# Changing an antibody Fv against the Tube death domain

The target is the death domain of the Drosophila melanogaster protein Tube: YSRNTELRRVEDNDIYRLAKILDENSCWRKLMSIIPKGMDVQACSGAGCLNFPAEIKKGFKYTAQDVFQIDEAANRLPPDQSKSQMMIDEWKTSGKLNERPTVGVLLQLLVQAELFSAADFVALDF

The starting Fv, numbered sequentially along each chain: VH: QVQLQQSGPRLVRPSQTLSLTCAISGDSKQLKLYLWSWIRQSPSRGLEWLGRTGSNSNWGNDYAVSVKSRITVNPDTSRNQFTLQLNSVTPEDTALYYCARLNRINFALDIWGQGTLVTVSS VL: QSALTQPASVSGSPGQSITISCTGTSSDAKYFRLASWYQQHPDKAPKVLLYEVSQRPSGVSSRFSGSKSGNTASLTISGLQAEDQADYHCSSLAGRYILVFGGGTKLTVL

In silico complex, binder last:
């Protein structure tokens, strides 16, 4: 994959492996909580990926209620269902054409959230 | 803009410890979000990556096999800097030493210090 | 120490294109998608020229381009200029958390 590859085009097994890492200590909550509203995902795919964005300056895409809805949906499923998988599936298909998350955006947010096990997996194994 | 400023002695005696410091100008968050490396350069070996700090409390430092038994790289968050210690030096450790920022997304060394020439001799 | 092989020197005339190779061992191909190139003028620190094989940082001329094939990364400089006379270093991961450099290449512009 390239940094410009949309998450929805990443192979299901790679998403599954990422979800397993994010299930540890409910790290998916940290990631979901910092996804920015209306982020231009193309800003990272070019020359900008040497530096992290200085800050996320608009509101956040998901609320505490959205996080709660992931918990509620997971409670209605077998206990081995990944909440991280559910969150990633929601996020990867959300937004307009130029707002859908890419591998580059995912990696940026994982580092910003200090989720370094997941960040290293995406950087080295995707 | 982030800049790296190096300091430390330029002459070290054999068997002593070489100690260098790299001060990071700017945001103190830099130590957390990036990895921090030491590299040395000599005519006989060219550029040689020596090691880096661990990225957080759950990972240790990573060091080149050639120096792993003698090297320590430590962050100092209170002073926004990181250090190199190289024990039991010999004249073969004479080199131009650089600190550099390692980008965690692409693993490039995207910011370098000015360099410190260290001579190991009697 | 150097796990990456570069030619010791290359030369070219102004306006020409030159290519510098960087070849790893058989196991290095896995990480060559993260190869980087550095330009170093005399008495200066290296400066990142390319990252992720072919990506240019802001301020780097489009005359510099990169590619890879298997365990070989390549830097191409088109429209060669006098100020391109420098040392060029490649780097890559030698394992998940270990960086290595090539031996370096001295470019002479005649």
């Amino acid at each position: 994959y390239s940094r410009n590859t949309e998450l929805r085009r990443v192979e299901d097994n790679d998403i599954y492996r990422l979800a397993k890492i994010l299930d540890e200590n409910s790290c998916w909550r940290k990631l979901m909580s910092i996804i920015p509203k209306g982020m231009d995902v193309q800003a990272c795919s070019g020359a900008g990926c040497l530096n992290f964005p200085a800050e996320i300056k608009k509101g956040f895409k998901y609320t505490a209620q959205d996080v709660f809805q992931i918990d509620e949906a997971a409670n209605r499923l077998p206990p081995d269902q990944s909440k991280s998988q559910m969150m990633i599936d929601e996020w990867k298909t959300s937004g307009k054409l130029n707002e859908r998350p890419t591998v580059g955006v995912l990696l940026q947010l994982l580092v910003q959230a200090e989720l370094f096990s997941a960040a290293d997996f995406v950087a080295l194994d995707f | 803009q982030v800049q790296l400023q190096q300091s430390g002695p330029r002459l070290v005696r054999p068997s002593q410890t070489l100690s260098l410091t790299c001060a990071i100008s700017g945001d103190s968050k830099q130590l957390k979000l990036y990895l921090w490396s030491w590299i040395r350069q000599s005519p006989s070996r060219g550029l040689e990556w020596l090691g880096r700090t661990g990225s957080n409390s759950n990972w240790g430092n990573d060091y080149a096999v050639s120096v792993k038994s003698r090297i320590t790289v430590n962050p100092d968050t209170s002073r926004n800097q990181f250090t190199l210690q190289l024990n039991s030096v010999t004249p073969e450790d004479t080199a131009l030493y650089y600190c550099a920022r390692l980008n965690r997304i692409n693993f490039a060394l995207d910011i370098w210090g000015q360099g410190t020439l260290v001579t190991v001799s009697s | 120490q150097s796990a990456l092989t570069q030619p010791a020197s290359v030369s070219g005339s102004p306006g020409q294109s030159i290519t510098i190779s960087c070849t790893g061992t058989s196991s290095d191909a896995k990480y060559f998608r993260l190869a980087s190139w550095y330009q170093q003028h005399p008495d200066k620190a290296p400066k990142v020229l390319l990252y992720e094989v072919s990506q240019r940082p802001s301020g780097v001329s489009s005359r510099f381009s990169g590619s890879k094939s298997g365990n070989t990364a390549s830097l191409t400089i088109s429209g060669l200029q006098a100020e391109d006379q420098a040392d060029y270093h490649c780097s890559s991961l030698a394992g998940r958390y270990i960086l290595v450099f090539g031996g370096g290449t001295k470019l002479t512009v005649l």

Nothing here is measured in a lab: the structures and the effect of each change are computed predictions.

## Heavy R101M

Q: The starting design is our template. Its heavy R101, in CDR-H3, has no steady target contact. What does methionine do there?

A: The change is predicted to be neutral. The pose shifts, but methionine also makes no lasting contact, which may be why the swap matters little.

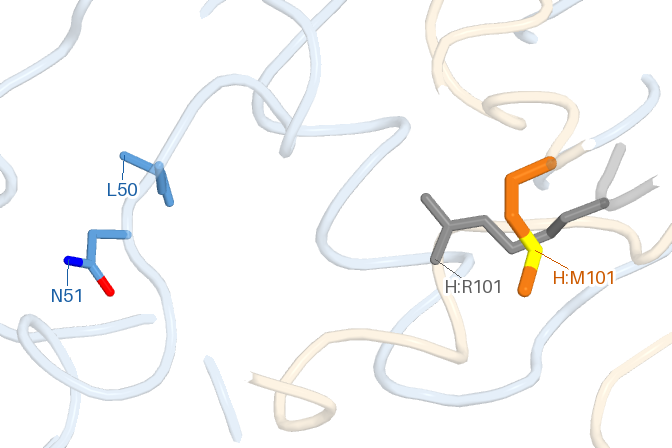
Heavy R101M near target L50 and N51, with the old side chain gray, the new one orange and target residues blue. These views use one predicted model apiece and draw its polar contacts as dashes; the text goes by what most predictions agree on, which may be fewer bonds.

## Heavy N103V and D110N, light Y31Q and Y51F

Q: Heavy N103 rests on target L50, heavy D110 is free, light Y31 touches target L124, and light Y51 hydrogen-bonds to the target G46 backbone. What if all four change?

A: Predicted affinity holds level, and the template stays. Heavy V103, heavy N110 and light F51 gather around target L50, perhaps offsetting the contact that light Q31 gives up.

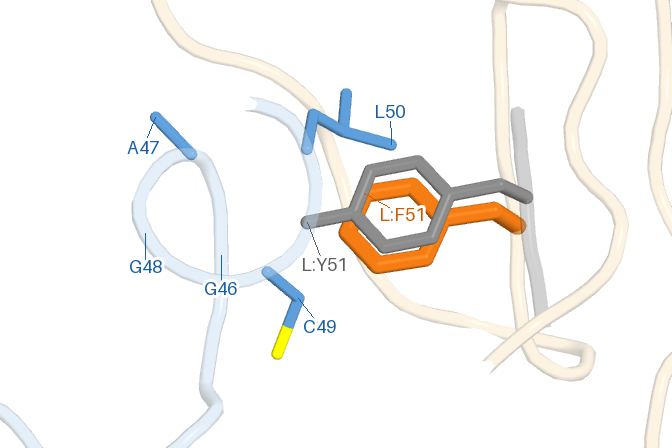
Light Y51F beside target G46 through L50.

## Heavy N103D and D110M, light Y51L and R96Y

Q: Three of those positions change again, along with CDR-L3's light R96, which touches target L124 and salt-bridges target D125. What follows?

A: The variant is predicted to bind worse. In a shifted pose, light Y96 keeps target L124 but offers D125 only a hydrogen bond. Losing the charge pair may contribute, though no change is isolated.

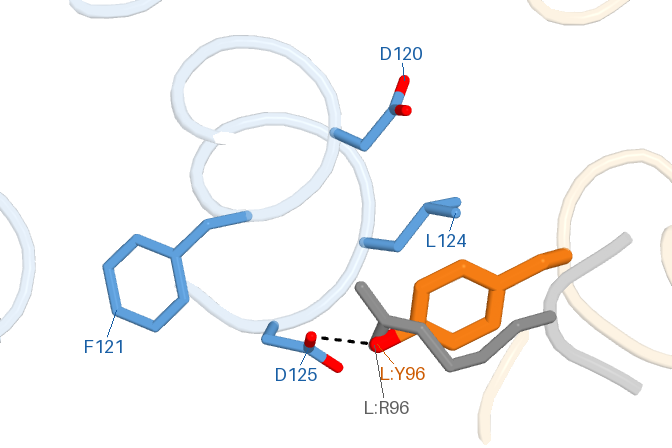
Light R96Y with target L124 and D125.

## Heavy W59A, R101N and F107Y

Q: Heavy W59 in CDR-H2 lies on target F116. In CDR-H3, heavy F107 lies on target L124 and heavy R101 is free. How does this trio fare?

A: It is predicted to be neutral. Heavy A59 loses contact, while heavy Y107 keeps target L124 and hydrogen-bonds to target D120, possibly in compensation.

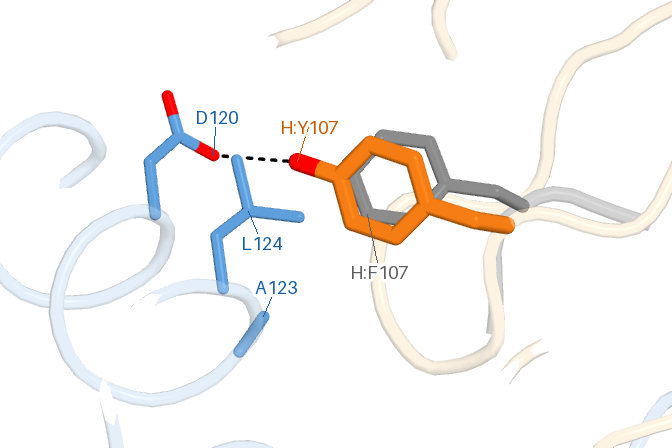
Heavy F107Y with target D120, A123 and L124.

## Light L34H, Y51T and Y97K

Q: Light L34 grazes target R3, A123 and L124, light Y51 bonds to target G46, and light Y97 grazes target D120 and L124. What do polar replacements do?

A: Predicted affinity is about the same. Light K97 salt-bridges target D120, but the short light T51 loses the backbone bond and the pose moves. Gains and losses may cancel.

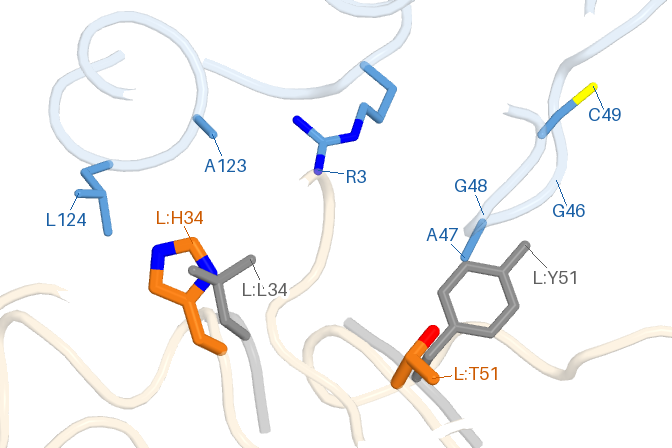
Light Y51T and L34H with target R3, G46, A47, A123 and L124.

## Heavy K32N, light Y51I and R56V

Q: Heavy K32 in CDR-H1 salt-bridges target E114, light Y51 bonds to target G46, and light R56 has no regular partner. What does replacing them do?

A: The effect is predicted to be neutral. Heavy N32 still hydrogen-bonds to target E114 and light I51 meets target L50, suggesting that this salt bridge is replaceable.

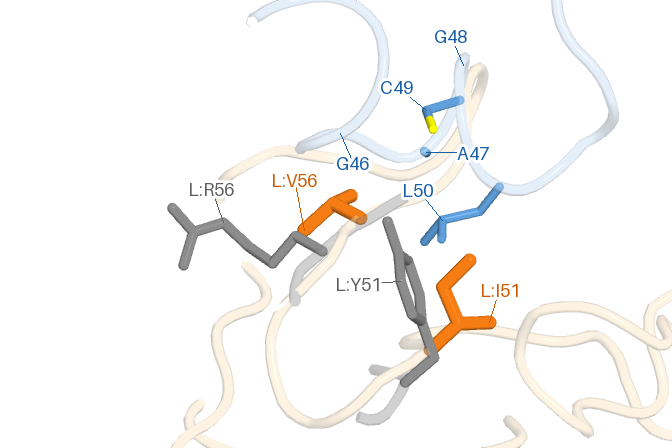
Light Y51I and R56V beside target G46 through L50.

## Light L34M

Q: Light L34, in CDR-L1, only brushes target R3, A123 and L124. Does methionine make a difference?

A: Predicted affinity falls. Methionine still brushes target R3 and A123, but the pose shifts, and light E52 no longer packs against target R3, nor heavy I105 against target Q108. Histidine was tolerated here alongside other changes, so methionine may specifically disturb how the loops sit.

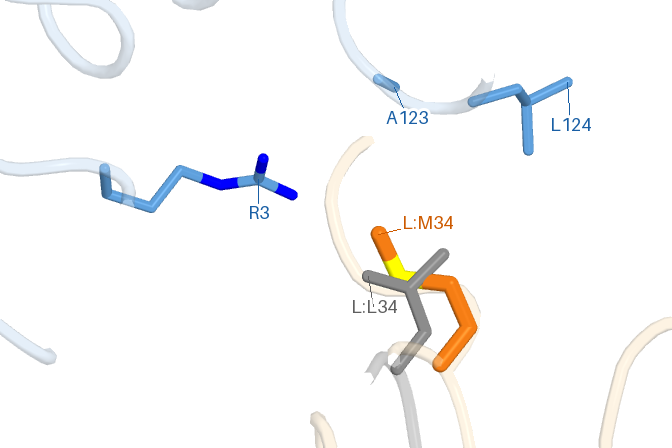
Light L34M with target R3, A123 and L124.

## Light Q55H

Q: Light Q55, in CDR-L2, just reaches target S45. What about histidine?

A: Predicted affinity hardly moves. Histidine makes no steady contact, as might be expected at the rim. Elsewhere, heavy K32 loses its salt bridge to target E114.

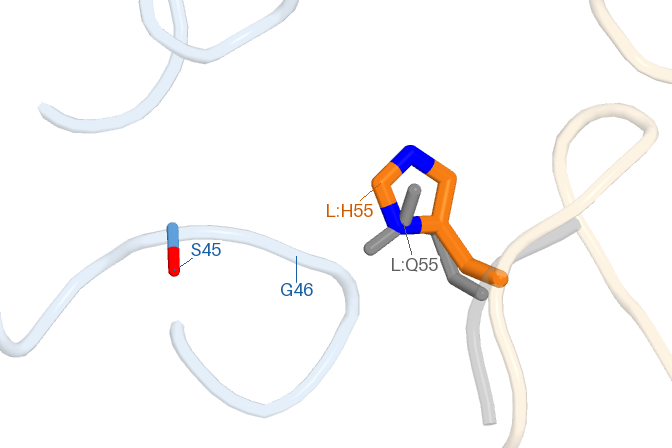
Light Q55H near target S45 and G46.

## Heavy L33M and Y34V, light Y51D

Q: In CDR-H1, heavy L33 skims target F52, V111, Q112 and E114, and heavy Y34 skims target L50 and N51. Light Y51 bonds to target G46. How do these changes combine?

A: They are predicted to be deleterious. Both heavy residues pack more closely and light D51 salt-bridges target R3. However, heavy I105 loses its backbone bond to target R3 and heavy R104 leaves target V111, so the new contacts may come at CDR-H3's expense.

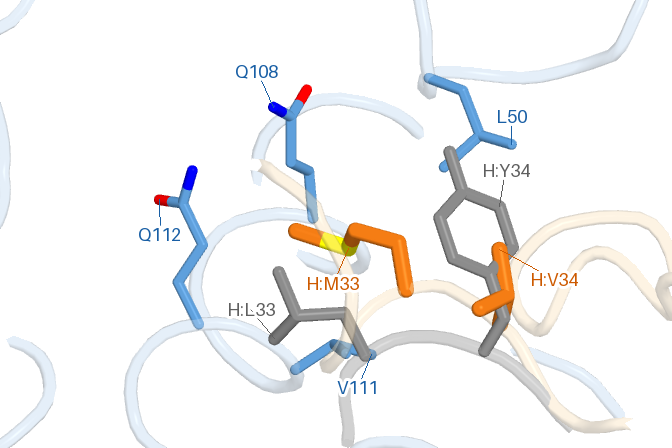
Heavy L33M and Y34V with target L50, Q108, V111 and Q112, the old binder overlaid on the new pose.

## Light P57W

Q: Light P57, in CDR-L2, has no steady partner. What does a bulky tryptophan do?

A: The change is predicted to be neutral. The ring lies against target G46 and A47, while CDR-H3 loses packing on target Q108 and V111, plausibly an even trade.

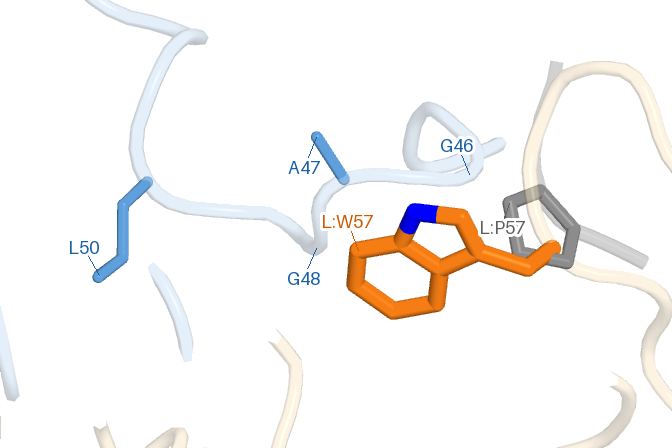
Light P57W with target G46, A47, G48 and L50.

## Heavy N56L and D110L, light E52W

Q: Heavy N56 and D110 make no lasting contact, while light E52 in CDR-L2 packs against and salt-bridges target R3. What if all three become hydrophobic?

A: Predicted affinity is far lower. The binder cannot be placed reliably, so there are no new contacts to read. Swapping arginine's acidic partner for a large ring is a plausible cause, but either leucine could contribute.

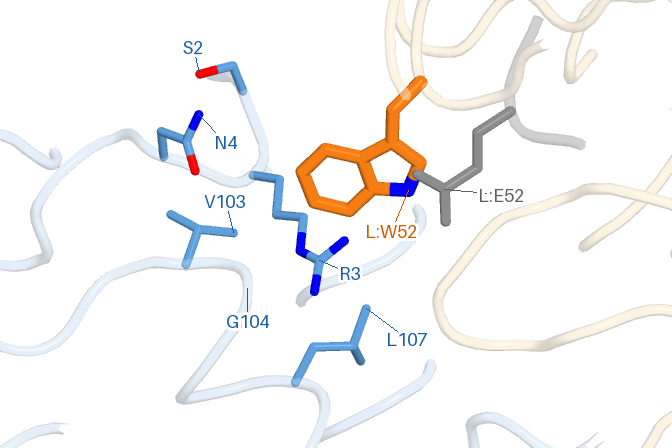
Light E52W with target R3 and nearby target residues, including N4 and L107.

## Heavy Y34F

Q: Heavy Y34 lightly touches target L50 and N51. Does its hydroxyl matter?

A: Removing it is predicted to be neutral. Phenylalanine settles on target L50, perhaps balancing heavy I105's lost contacts with target R3 and Q108.

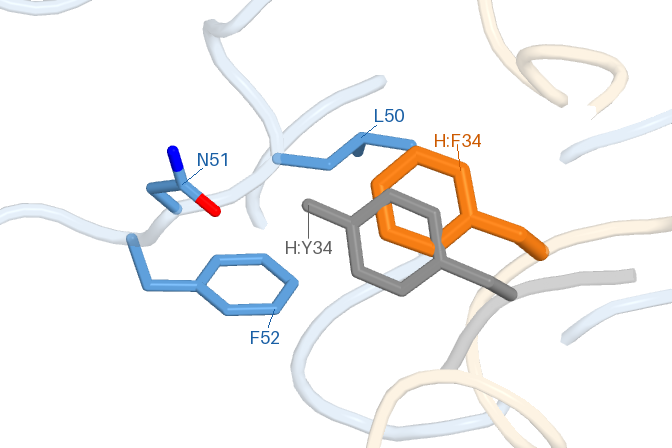
Heavy Y34F with target L50, N51 and F52.

## Heavy N103D and F107Y, light R33K and Y97R

Q: Heavy N103 touches target L50, and heavy F107 target L124. Light R33 in CDR-L1 lies on target L124 and bonds to its backbone and A123's, while light Y97 grazes target D120 and L124. What happens?

A: This variant is predicted to bind worse. The pose shifts, and light K33 bonds to the backbone of target L124 and F126 but loses the packing. Heavy D103 and Y107 gain hydrogen bonds, and light R97 is free. Lysine may substitute poorly for arginine's flat guanidinium, though it is not tested alone.

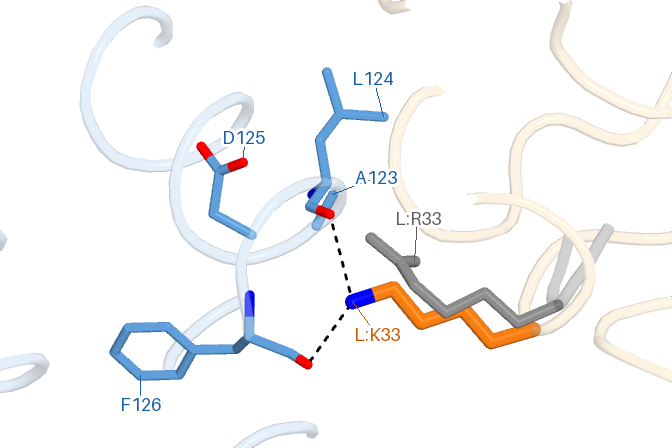
Light R33K with target A123 through F126.

## Heavy W59F

Q: Heavy W59 leans on target F116. How does a smaller ring compare?

A: Predicted affinity is essentially unchanged. Phenylalanine meets target D120 instead, and heavy N58 picks up target S117. With alanine also tolerated earlier, tryptophan seems dispensable.

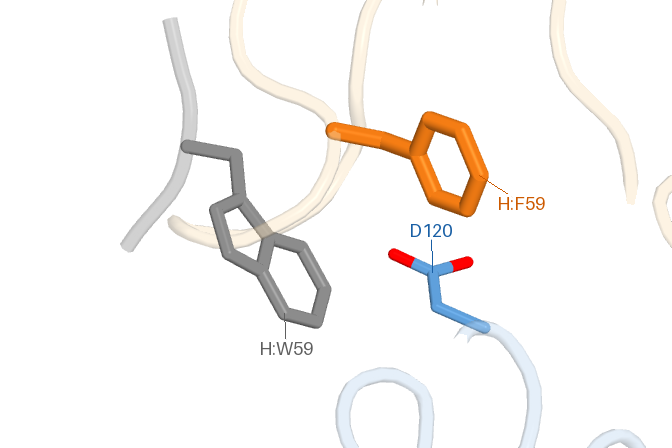
Heavy W59F with target D120, the old binder overlaid on the new pose.

## Heavy S28I and N103D, light Y97R

Q: Heavy S28 in CDR-H1 is free, heavy N103 touches target L50, and light Y97 skims target D120 and L124. What does this set do?

A: It is predicted to be neutral, so the template is still the starting design. In a shifted pose, heavy D103 bonds to the target A47 backbone, and the other two make no steady contact. This hints that heavy N103D and light Y97R do not by themselves explain the earlier four-change loss.

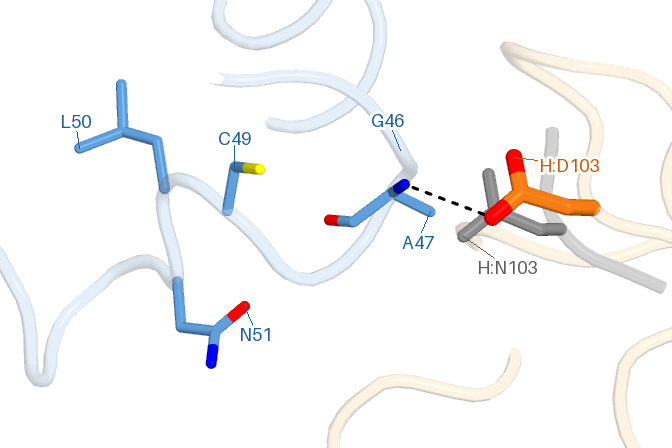
Heavy N103D with target G46, A47 and L50.

## Heavy F107L

Q: Heavy F107 sits against target L124. What does leucine do in its place?

A: Predicted affinity rises, and this variant becomes the template. Leucine only grazes target R3, A123 and L124, but heavy L33 gains target F116 and heavy W59 gains target L124. The smaller side chain may let neighbouring loops settle closer.

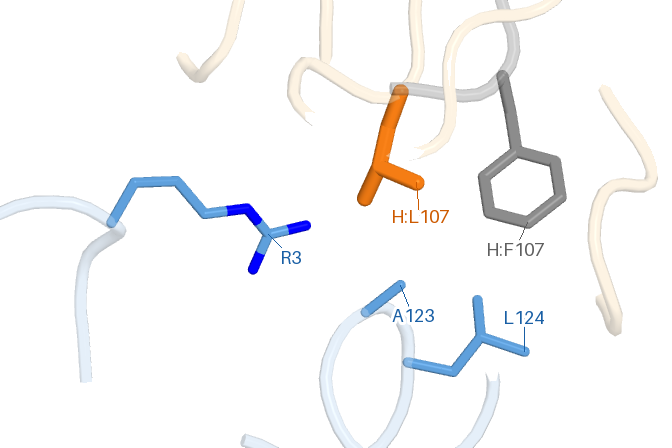
Heavy F107L with target R3, A123 and L124.

## Heavy K29R, S55F, N103D and L107F

Q: In this template, heavy K29 is free and heavy S55 in CDR-H2 hydrogen-bonds to target D120. Heavy N103 brushes target L50, and heavy L107 target R3, A123 and L124. What results?

A: Predicted affinity stays level, and the template is kept. Heavy F55 meets target F116, heavy F107 covers target A123 and L124, and the other two contribute little contact. The shifted pose separates heavy K32 from target E114, perhaps cancelling the gains.

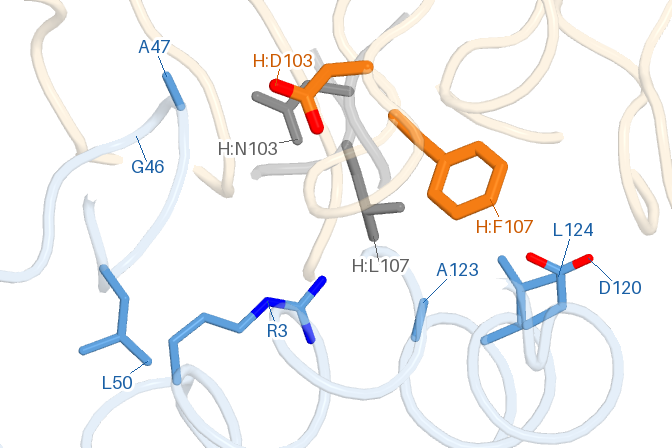
Heavy L107F and N103D with target G46, A47, A123 and L124.

## Heavy Q30H, L31I, S55F and N103T

Q: Heavy Q30 and L31 in CDR-H1 lack steady contacts, heavy S55 bonds to target D120, and heavy N103 brushes target L50. How does this combination fare?

A: It is predicted to be beneficial, and all four changes enter the template. Only heavy F55 steadily touches the target, at F116, while neighbouring heavy N56 gains a hydrogen bond to target S117. Aromatic packing may help, but heavy S55F also appears in the preceding neutral variant, so it cannot take sole credit.

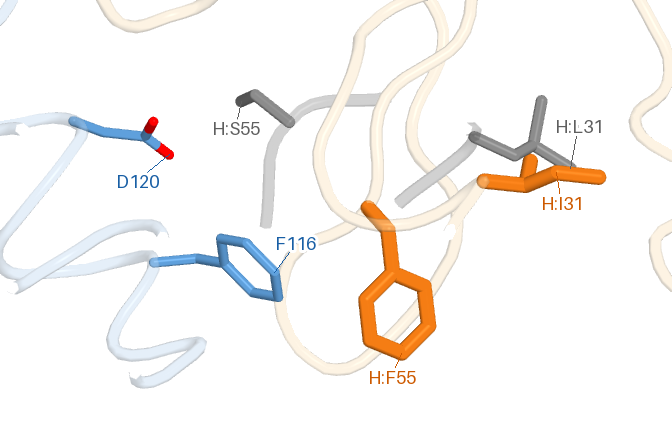
Heavy S55F and L31I with target F116 and D120.

## Heavy K32R and L107F, light Y97R

Q: Heavy K32 now just grazes target F116, and heavy L107 rests on target L124. Light Y97 packs against target D120 and L124, hydrogen-bonding to the former. What do these changes do?

A: The variant is predicted to bind better and becomes the template. Heavy R32 salt-bridges target E114, heavy F107 keeps target L124, and light R97 loses contact. Light Y31 and R33 regain contacts at target L124 and A123, while heavy F55 leaves target F116. The restored charge pair and light-chain grip may both help, but no change is isolated.

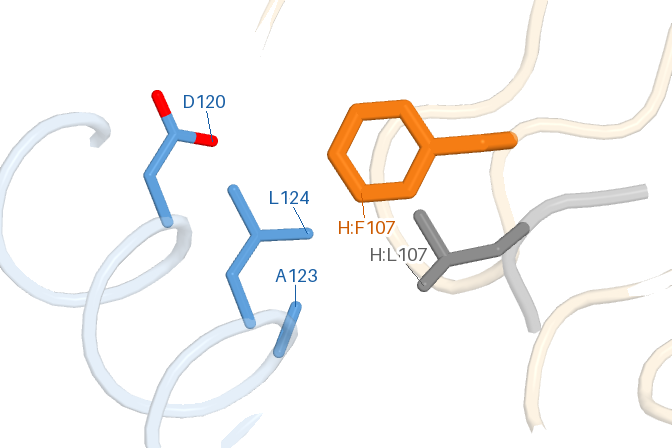
Heavy L107F with target D120, A123 and L124.

## The resulting design

This last template is the best overall, with a predicted affinity far higher than the start and a confidently modelled interface. It carries heavy Q30H, L31I, K32R, S55F and N103T and light Y97R, with heavy 107 back to phenylalanine.

Its sequence: VH: QVQLQQSGPRLVRPSQTLSLTCAISGDSKHIRLYLWSWIRQSPSRGLEWLGRTGFNSNWGNDYAVSVKSRITVNPDTSRNQFTLQLNSVTPEDTALYYCARLTRINFALDIWGQGTLVTVSS VL: QSALTQPASVSGSPGQSITISCTGTSSDAKYFRLASWYQQHPDKAPKVLLYEVSQRPSGVSSRFSGSKSGNTASLTISGLQAEDQADYHCSSLAGRRILVFGGGTKLTVL

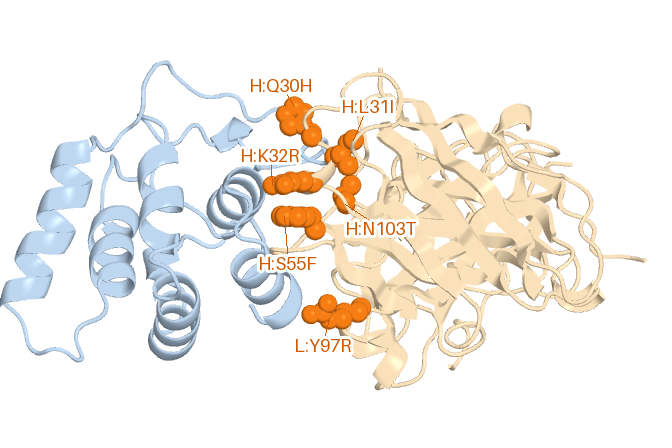
The final complex, with the target pale blue, the binder pale orange and side chains that differ from the start as orange spheres.

## What this target wants

The predictions favor nonpolar packing on the target's helices. Heavy L33 and the long side chain of heavy R104 cover target V111 and F116, and heavy I105 covers target L107 and Q108. Heavy F107 and light Y31, R33 and R96 surround target L124. Either leucine or phenylalanine can suit heavy 107, depending on the other residues.

Around this patch they favor complementary polar groups: acidic light E52 for target R3, basic light R96 for target D125, light R33 for the backbone of target A123 and L124, and heavy N56 for target S117. Heavy R32 pairs with target E114, although several variants lose that bridge without predicted cost.

The predictions argue against light L34M, the only change deleterious when tried alone. Replacing light E52, R33 or R96 also looks risky, as does combining heavy L33M and Y34V with light Y51D, though that evidence comes from grouped changes. Extra packing on the target's G46 to L50 stretch brings no predicted gain.